A methionine in a loop of the target, the cation efflux system protein CusF from an unclassified Variovorax, lay amid several side chains of the starting binder, a nanobody of 125 residues. All structures and outcomes here were computed by structure prediction, and none was measured in an assay.

Target sequence: MAEGKVESVEPDSITISHGPVPSLKWPSMTMGFSKPDANAFAEVKPGDTVRFEFKEGGPMGYELLTVQRVQPGAKQ

Starting nanobody: EVQLVESGGGLVEAGGSLRLSCVASGLTGPIAVVAWFRQVPGQEREFVSHIIVPRGRRYYADSVKGRFTISRDNAKNAMYLQMNELKPDDTAVYYCAAKIIQRIGPGEYRMEDFWGQGTQVTVSS

The predicted pose of the binder on its target:
Amino acid sequence: MAEGKVESVEPDSITISHGPVPSLKWPSMTMGFSKPDANAFAEVKPGDTVRFEFKEGGPMGYELLTVQRVQPGAKQ
Amino acid sequence: EVQLVESGGGLVEAGGSLRLSCVASGLTGPIAVVAWFRQVPGQEREFVSHIIVPRGRRYYADSVKGRFTISRDNAKNAMYLQMNELKPDDTAVYYCAAKIIQRIGPGEYRMEDFWGQGTQVTVSS
């Protein structure tokens, strides 16, 4: 599970500026993630803060598994 | 600028061996994936092998398992493909590829893909 801010949403991908991913030893960075289909995660907009999970989406890519919008005080 | 430079291609008889090298330069951050692909003219580019750096797992296409070995030299930012028991079907242009975490500003990084220009491997029967 990672967390970041959505920079852009395109038909096939979402670009996220995310915090570190310690399990992969990744720093905070901006990268694109593919969608499982063009209608996936339609509620997600540029500027949103999200929590998300991803997997390898091919030999060179990463694919989103889950995306949840995060709002202050909404979590219980 | 990041550059990937392949070398080691050439003409070899069936059953022979070649060792391909790929050297990366211009890096401003770590490498996440290193890979070899190949392409026969008129066909789509085919995955051959990759190393996923966080754990160093190596994956091979079924067509090359047991004959090809991928390896890295982290100190030299180099990747190698040892190709043994070569077959005419292995004839292709071989491309080095990498997914690299690049610095784009103070404390800012972006993951980007880079490709070499390719090296020809020809296996005669």
């Amino acid at each position: 599970m990672a967390e970041g801010k959505v920079e852009s949403v395109e038909p096939d991908s979402i670009t996220i500026s995310h915090g570190p991913v310690p399990s992969l030893k990744w720093p905070s960075m901006t990268m694109g993630f593919s969608k499982p289909d063009a209608n996936a995660f339609a509620e997600v907009k540029p500027g949103d803060t999200v929590r998300f999970e991803f997997k390898e989406g091919g030999p060179m890519g990463y694919e989103l598994l889950t995306v949840q919008r995060v709002q202050p005080g909404a979590k219980q | 600028e990041v550059q990937l430079v392949e070398s080691g291609g050439g003409l070899v008889e069936a059953g022979g061996s070649l060792r391909l090298s790929c050297v990366a330069s211009g890096l401003t951050g770590p490498i996440a994936v290193v890979a070899w692909f190949r392409q026969v003219p008129g066909q789509e580019r085919e995955f051959v092998s990759h190393i996923i750096v966080p754990r160093g797992r190596r994956y091979y296409a079924d067509s090359v398992k047991g004959r090809f070995t991928i390896s890295r030299d982290n100190a030299k930012n180099a990747m190698y493909l040892q190709m043994n028991e070569l077959k005419p079907d292995d004839t292709a242009v071989y491309y080095c590829a990498a997914k690299i975490i690049q610095r784009i500003g103070p404390g800012e990084y972006r993951m980007e893909d880079f490709w070499g220009q390719g090296t020809q491997v020809t296996v005669s029967s």

Numbering is sequential along each chain, without an antibody scheme. That methionine, Met60, and its neighbour Pro59 met the binder's framework and binding loops (CDRs). The binder's CDR2 also touched the target's Leu24 and Glu56, while CDR3 ran along target residues Trp26 to Met31.

## Mutant 1: H50M, Y109T, M111V

Together, these edits were predicted to weaken binding relative to the starting design. In CDR2, His50 had hydrogen-bonded to the backbone of the target's Pro59. In CDR3, Tyr109 and Met111 had formed backbone hydrogen bonds with the target's Thr30 and covered its Met29. The mutant could not be placed reliably, so its contacts and the responsible edit remained unknown.

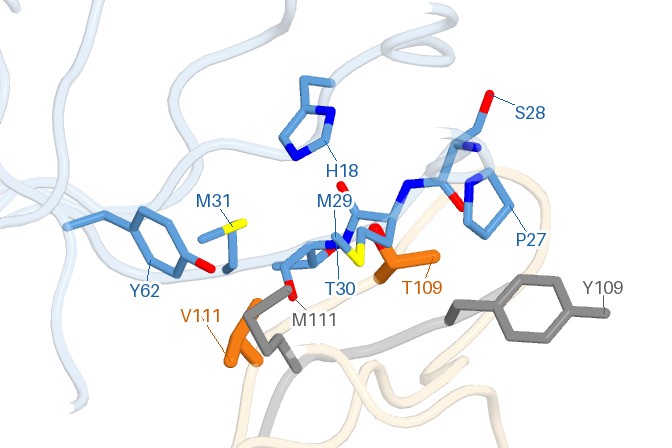
M111V and Y109T are overlaid on the earlier pose near the target's Met29, Thr30 and Met31, with old side chains gray, new ones orange and target residues blue. Each close-up shows one of several predicted models, with close polar atoms joined by dashes; a bond that most other predictions lack is treated as absent in the text.

## Mutant 2: R55Y

Modelled with the target, the R55Y variant seemed no different as a binder. Arg55 in CDR2 had made no consistent contact. Tyrosine hydrogen-bonded to the backbone of the target's Ser23, apparently to little effect, and the starting design was retained.

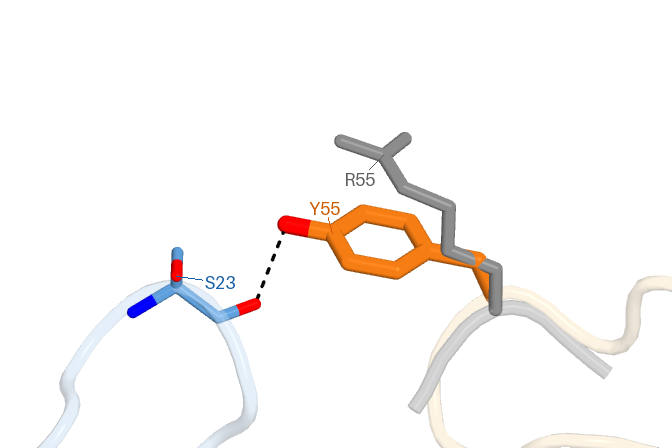
R55Y is shown with the target's Ser23.

## Mutant 3: I52R

Applied to this binder, I52R was predicted to be highly beneficial. Ile52 in CDR2 had merely rested against the target's Glu56. Arginine added a salt bridge to it, reached the target's Met60 and hydrogen-bonded to the backbone of its Gly58 and Gly61. A long, positive side chain probably suited this loop by serving both the acid and the backbone carbonyls. Although the binder's Lys99 lost its hydrogen bond to Met60, this became the best design so far.

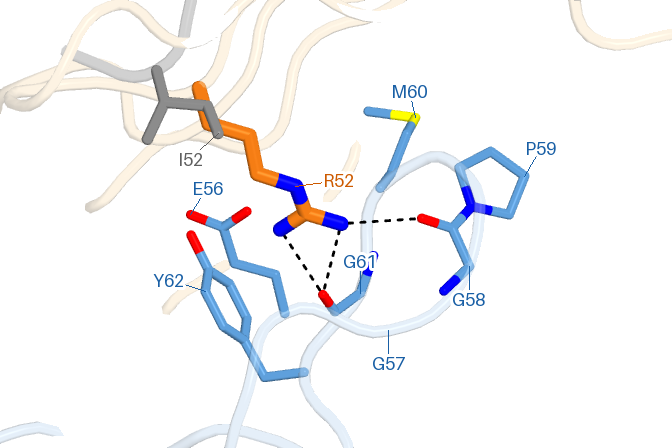
I52R is shown with the target loop from Glu56 to Tyr62.

## Mutant 4: P54D, R55Y, E108D

With these edits introduced, binding was expected to improve. In CDR2, Pro54 had touched only the target's Leu24, whereas aspartate also hydrogen-bonded to its Trp26 and Tyr62. Tyr55, replacing the unengaged arginine, now lay against the target's Leu24, Glu56 and Tyr62. CDR3 position 108 made no lasting contact with either side chain. The CDR2 contacts offered a plausible explanation, but credit could not be divided, and all three edits were carried forward.

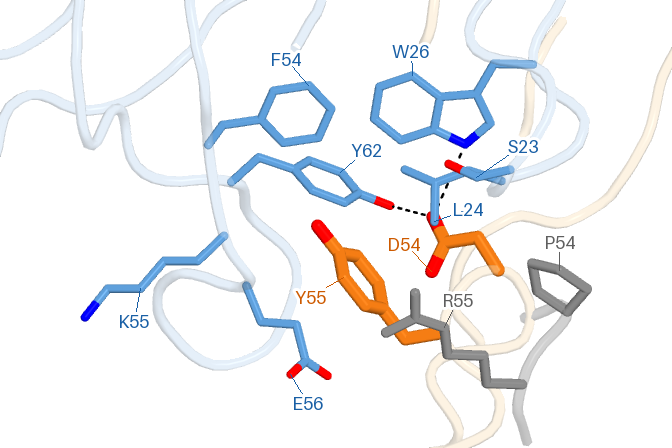
P54D and R55Y are shown with the target's Leu24, Trp26, Glu56 and Tyr62.

## Mutant 5: A35M

The prediction for A35M was much weaker binding than the best design so far. Like Ala35 in CDR1, methionine touched the target's Met60. However, the framework's Phe37 lost the target's Pro59 and Met60, and its Phe47 lost Pro59. The extra bulk probably held the target loop away from these rings.

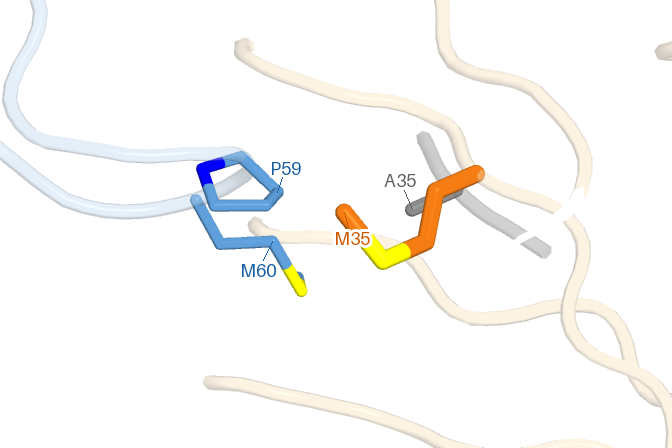
A35M is shown with the target's Pro59 and Met60.

## Mutant 6: R52I, Y55R, I101M

In the modelled complex, this variant appeared a far weaker binder. Ile52 lacked arginine's salt bridge and backbone hydrogen bonds. Arg55 paired with the target's Glu56 but gave up tyrosine's packing, and in CDR3, Met101 lost isoleucine's contact with the target's Trp26. The binder's Asp54 also lost its hydrogen bonds, so no single cause could be assigned.

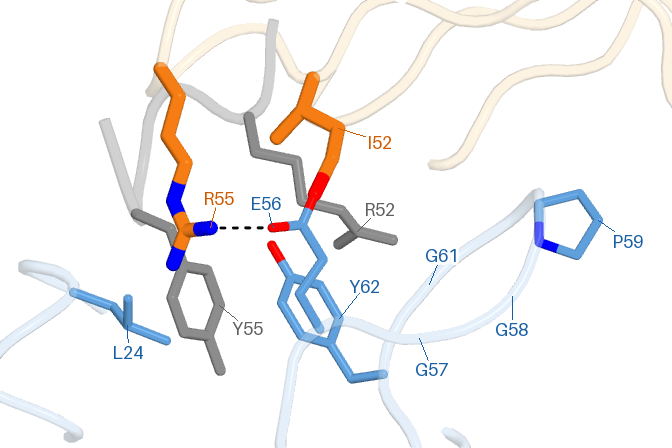
R52I and Y55R are shown with the target's Leu24, Glu56 and Tyr62.

## Mutant 7: H50R, R57S, A98G

This combination was predicted to be neutral for binding. Arg50 kept histidine's contacts with the target's Pro59 and gained a salt bridge to its Glu56, while replacing CDR2's Arg57 with serine removed one. CDR3 position 98 only grazed the target's Met60 before and after. The exchanged salt bridges may have cancelled out, and the edits were not kept.

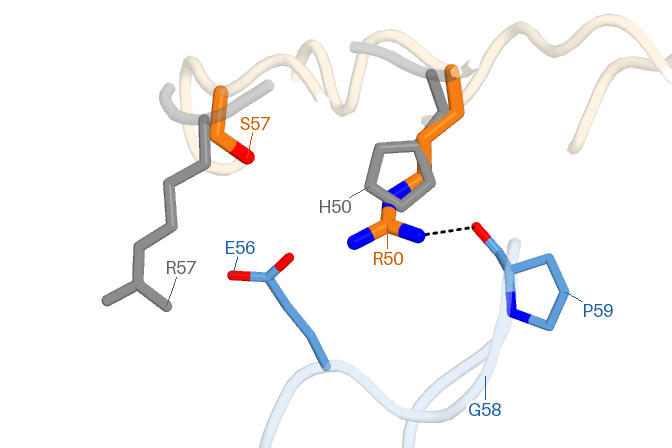
H50R and R57S are shown with the target's Glu56, Gly58 and Pro59.

## Mutant 8: A35Y

Once A35Y was introduced, binding was expected to weaken sharply. Alanine had fitted against the target's Met60, but tyrosine yielded no dependable model of the complex. Together with A35M, this suggested little spare room at this position.

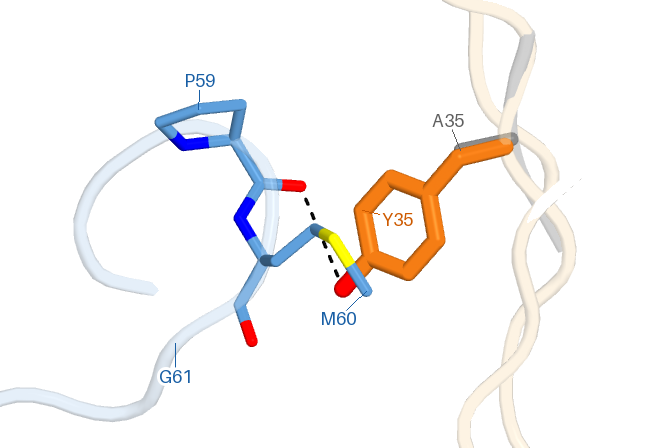
A35Y is shown with the target's Pro59, Met60 and Gly61.

## Mutant 9: R52I

On its own, R52I brought a large fall in predicted binding. Isoleucine still touched the target's Glu56 but could not supply arginine's polar bonds, and the binder's Asp54 and Tyr55 no longer packed against the target's Tyr62. Arg52 thus seemed to steady its neighbours too, and its removal could have sufficed to explain mutant 6.

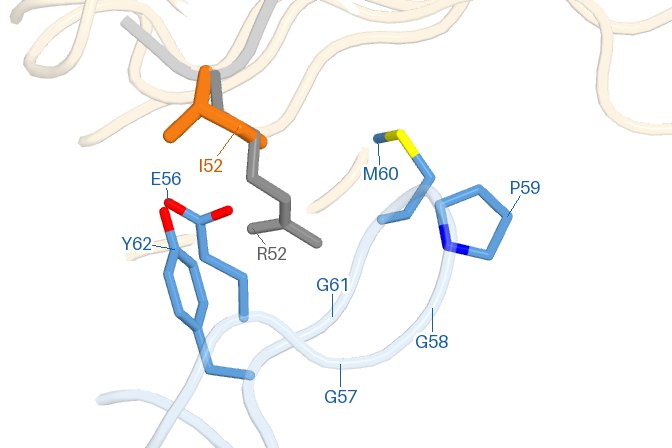
R52I is shown with target residues Glu56 to Tyr62.

## Mutant 10: H50N

The H50N variant emerged from modelling as a seemingly stronger binder. Asparagine preserved the hydrogen bond to the backbone of the target's Pro59 but shed histidine's packing against that residue. The contacts did not explain the gain. H50N joined the best design so far.

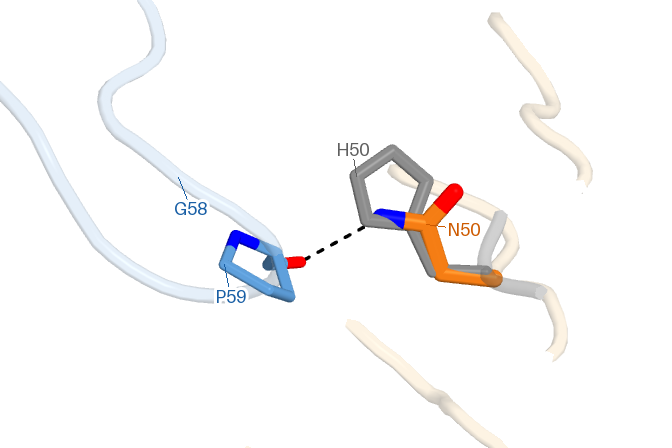
H50N is shown with the target's Gly58 and Pro59.

## Mutant 11: R110V

R110V was predicted to neither help nor harm binding. Arg110 in CDR3 had leaned on the target's Thr30, whereas valine only brushed Thr30 and Met29. This side chain apparently contributed little, and the edit was not kept.

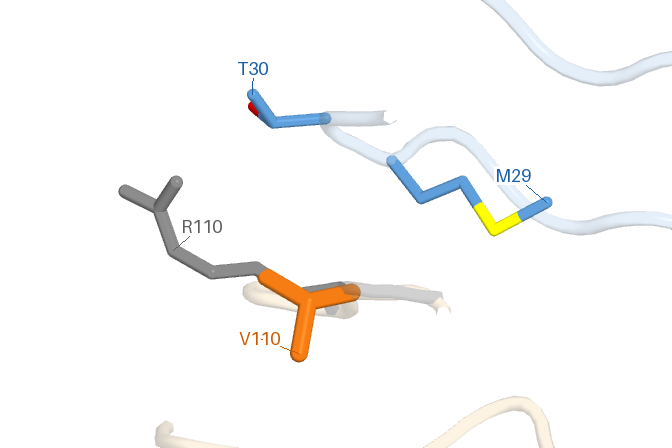
R110V is shown with the target's Met29 and Thr30.

## Mutant 12: D54Q

With D54Q in place, binding was expected to drop steeply. Glutamine kept contact with the target's Leu24 but lost aspartate's hydrogen bonds to its Trp26 and Tyr62. The binder's Tyr55 and Tyr59 also lost packing against the target's Glu56. A short, charged acceptor probably fitted here in a way that a longer, neutral amide could not.

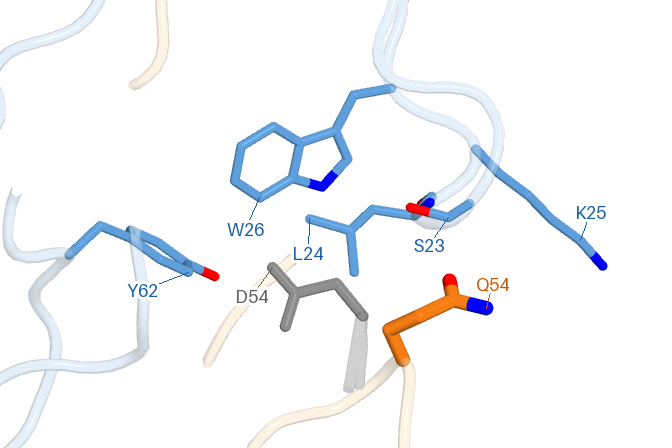
D54Q is shown with the target's Leu24, Trp26 and Tyr62.

## Mutant 13: N50H, R52I, I101M

The computed outcome for these edits was much weaker binding. His50 regained packing against the target's Pro59, Ile52 forfeited arginine's polar bonds, and Met101 lost contact with the target's Trp26. New contacts, including a salt bridge from the binder's Arg110 to the target's Glu7, did not compensate. The CDR2 reversions each undid an earlier gain, leaving the effect of I101M unresolved.

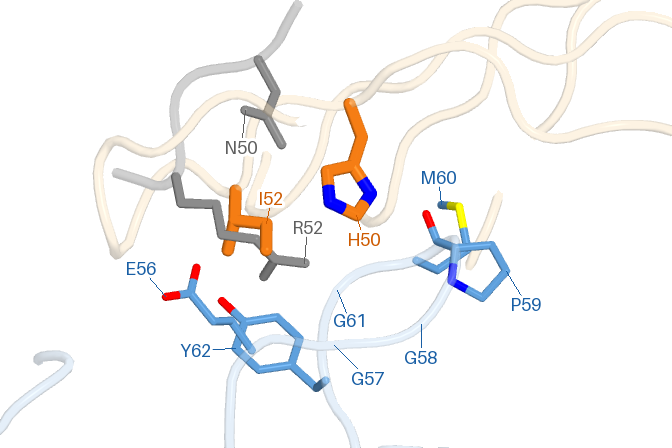
R52I and N50H are shown with target residues Glu56 to Tyr62.

## Mutant 14: D54S, I101V, R110W

Modelled against the target, this mutant looked a far poorer binder. Ser54 lacked aspartate's hydrogen bonds, Val101 no longer reached the target's Trp26, and Trp110 touched its Thr30 as arginine had. The binder's Arg52 also lost its salt bridge. The result echoed D54Q, although the other edits may have contributed.

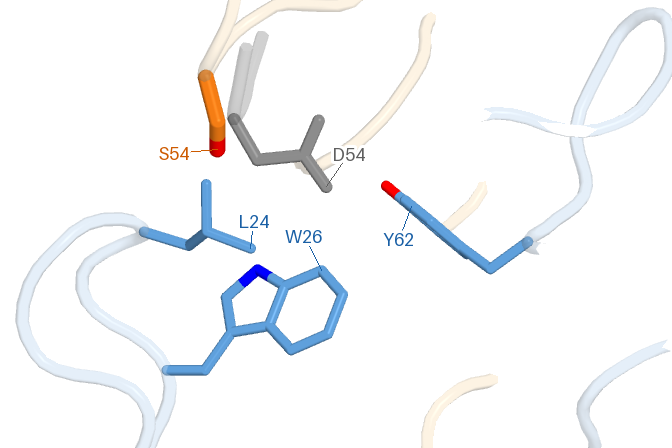
D54S is shown with the target's Leu24, Trp26 and Tyr62.

## Mutant 15: R52Q

R52Q was predicted to be strongly detrimental. Glutamine touched the target's Glu56 but reproduced neither the salt bridge nor the backbone hydrogen bonds, and the binder's Asp54 lost the target's Tyr62. Polarity alone seemed insufficient without arginine's reach and charge.

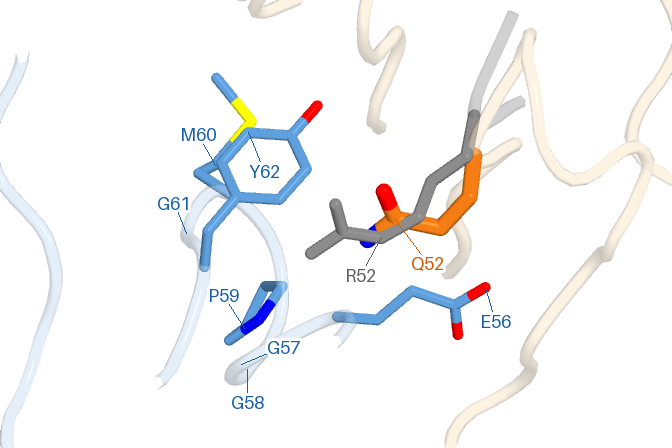
R52Q is shown with target residues Glu56 to Tyr62.

## Mutant 16: R52I

When R52I was introduced alone alongside Asn50, binding was again expected to weaken greatly. Of arginine's contacts, only packing against the target's Glu56 survived. The binder's Lys99 regained its hydrogen bond to the backbone of the target's Met60, but this was evidently a poor substitute.

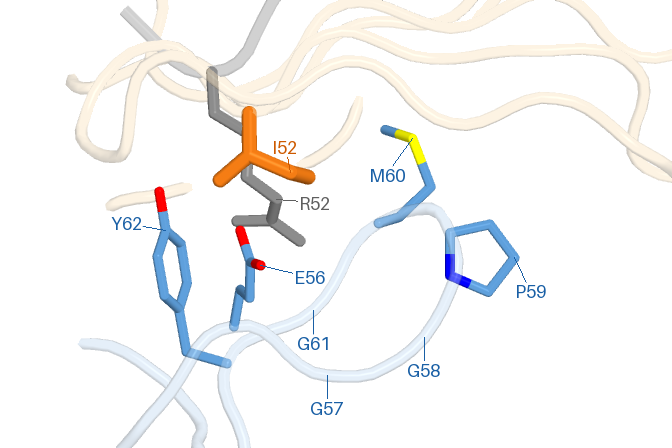
R52I is shown with the target's Glu56, Gly58, Met60 and Gly61.

## Mutant 17: R110L

For R110L, predicted binding was essentially unchanged. Leucine lay against the target's Thr30 as arginine had, suggesting, like valine, that the charge was dispensable. The edit was not kept.

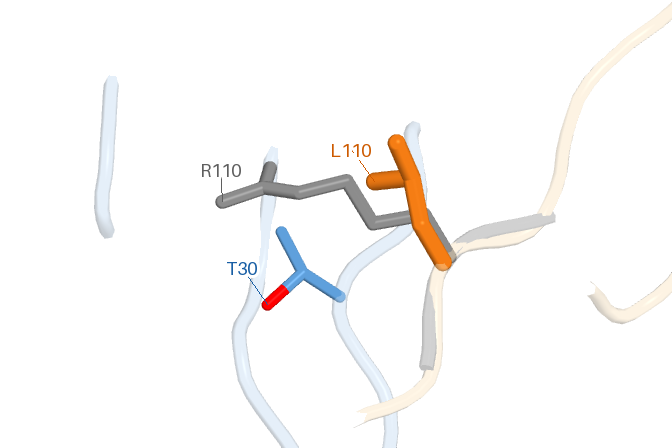
R110L is shown with the target's Thr30.

## What the predictions favored

The best design overall was mutant 10, carrying H50N, I52R, P54D, R55Y and E108D. It was predicted to bind far better than the start, with a confidently modelled interface.

Final nanobody: EVQLVESGGGLVEAGGSLRLSCVASGLTGPIAVVAWFRQVPGQEREFVSNIRVDYGRRYYADSVKGRFTISRDNAKNAMYLQMNELKPDDTAVYYCAAKIIQRIGPGDYRMEDFWGQGTQVTVSS

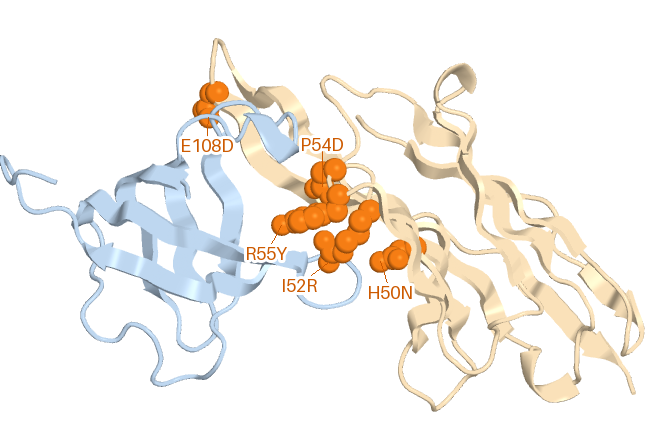
The final complex is shown with the target pale blue, the binder pale orange and side chains differing from the start as orange spheres.

The predictions favored a CDR2 with arginine at 52, engaging the target's Glu56 and glycine backbone, and aspartate at 54, hydrogen-bonding to its Trp26 and Tyr62. Asparagine was preferred over histidine at binder position 50. The binder's Tyr55 packed well in this setting but had offered no gain alone.

The target's Pro59 and Met60 were best accommodated by a small Ala35 beside the binder's Phe37 and Phe47. In CDR3, Ile101, Tyr109 and Met111 covered the target's nonpolar patch around Trp26 and Met29, though none was tested singly, while position 110 tolerated valine or leucine. The clearest things to avoid, by these predictions, were bulk at binder position 35 and the loss of either Arg52 or Asp54.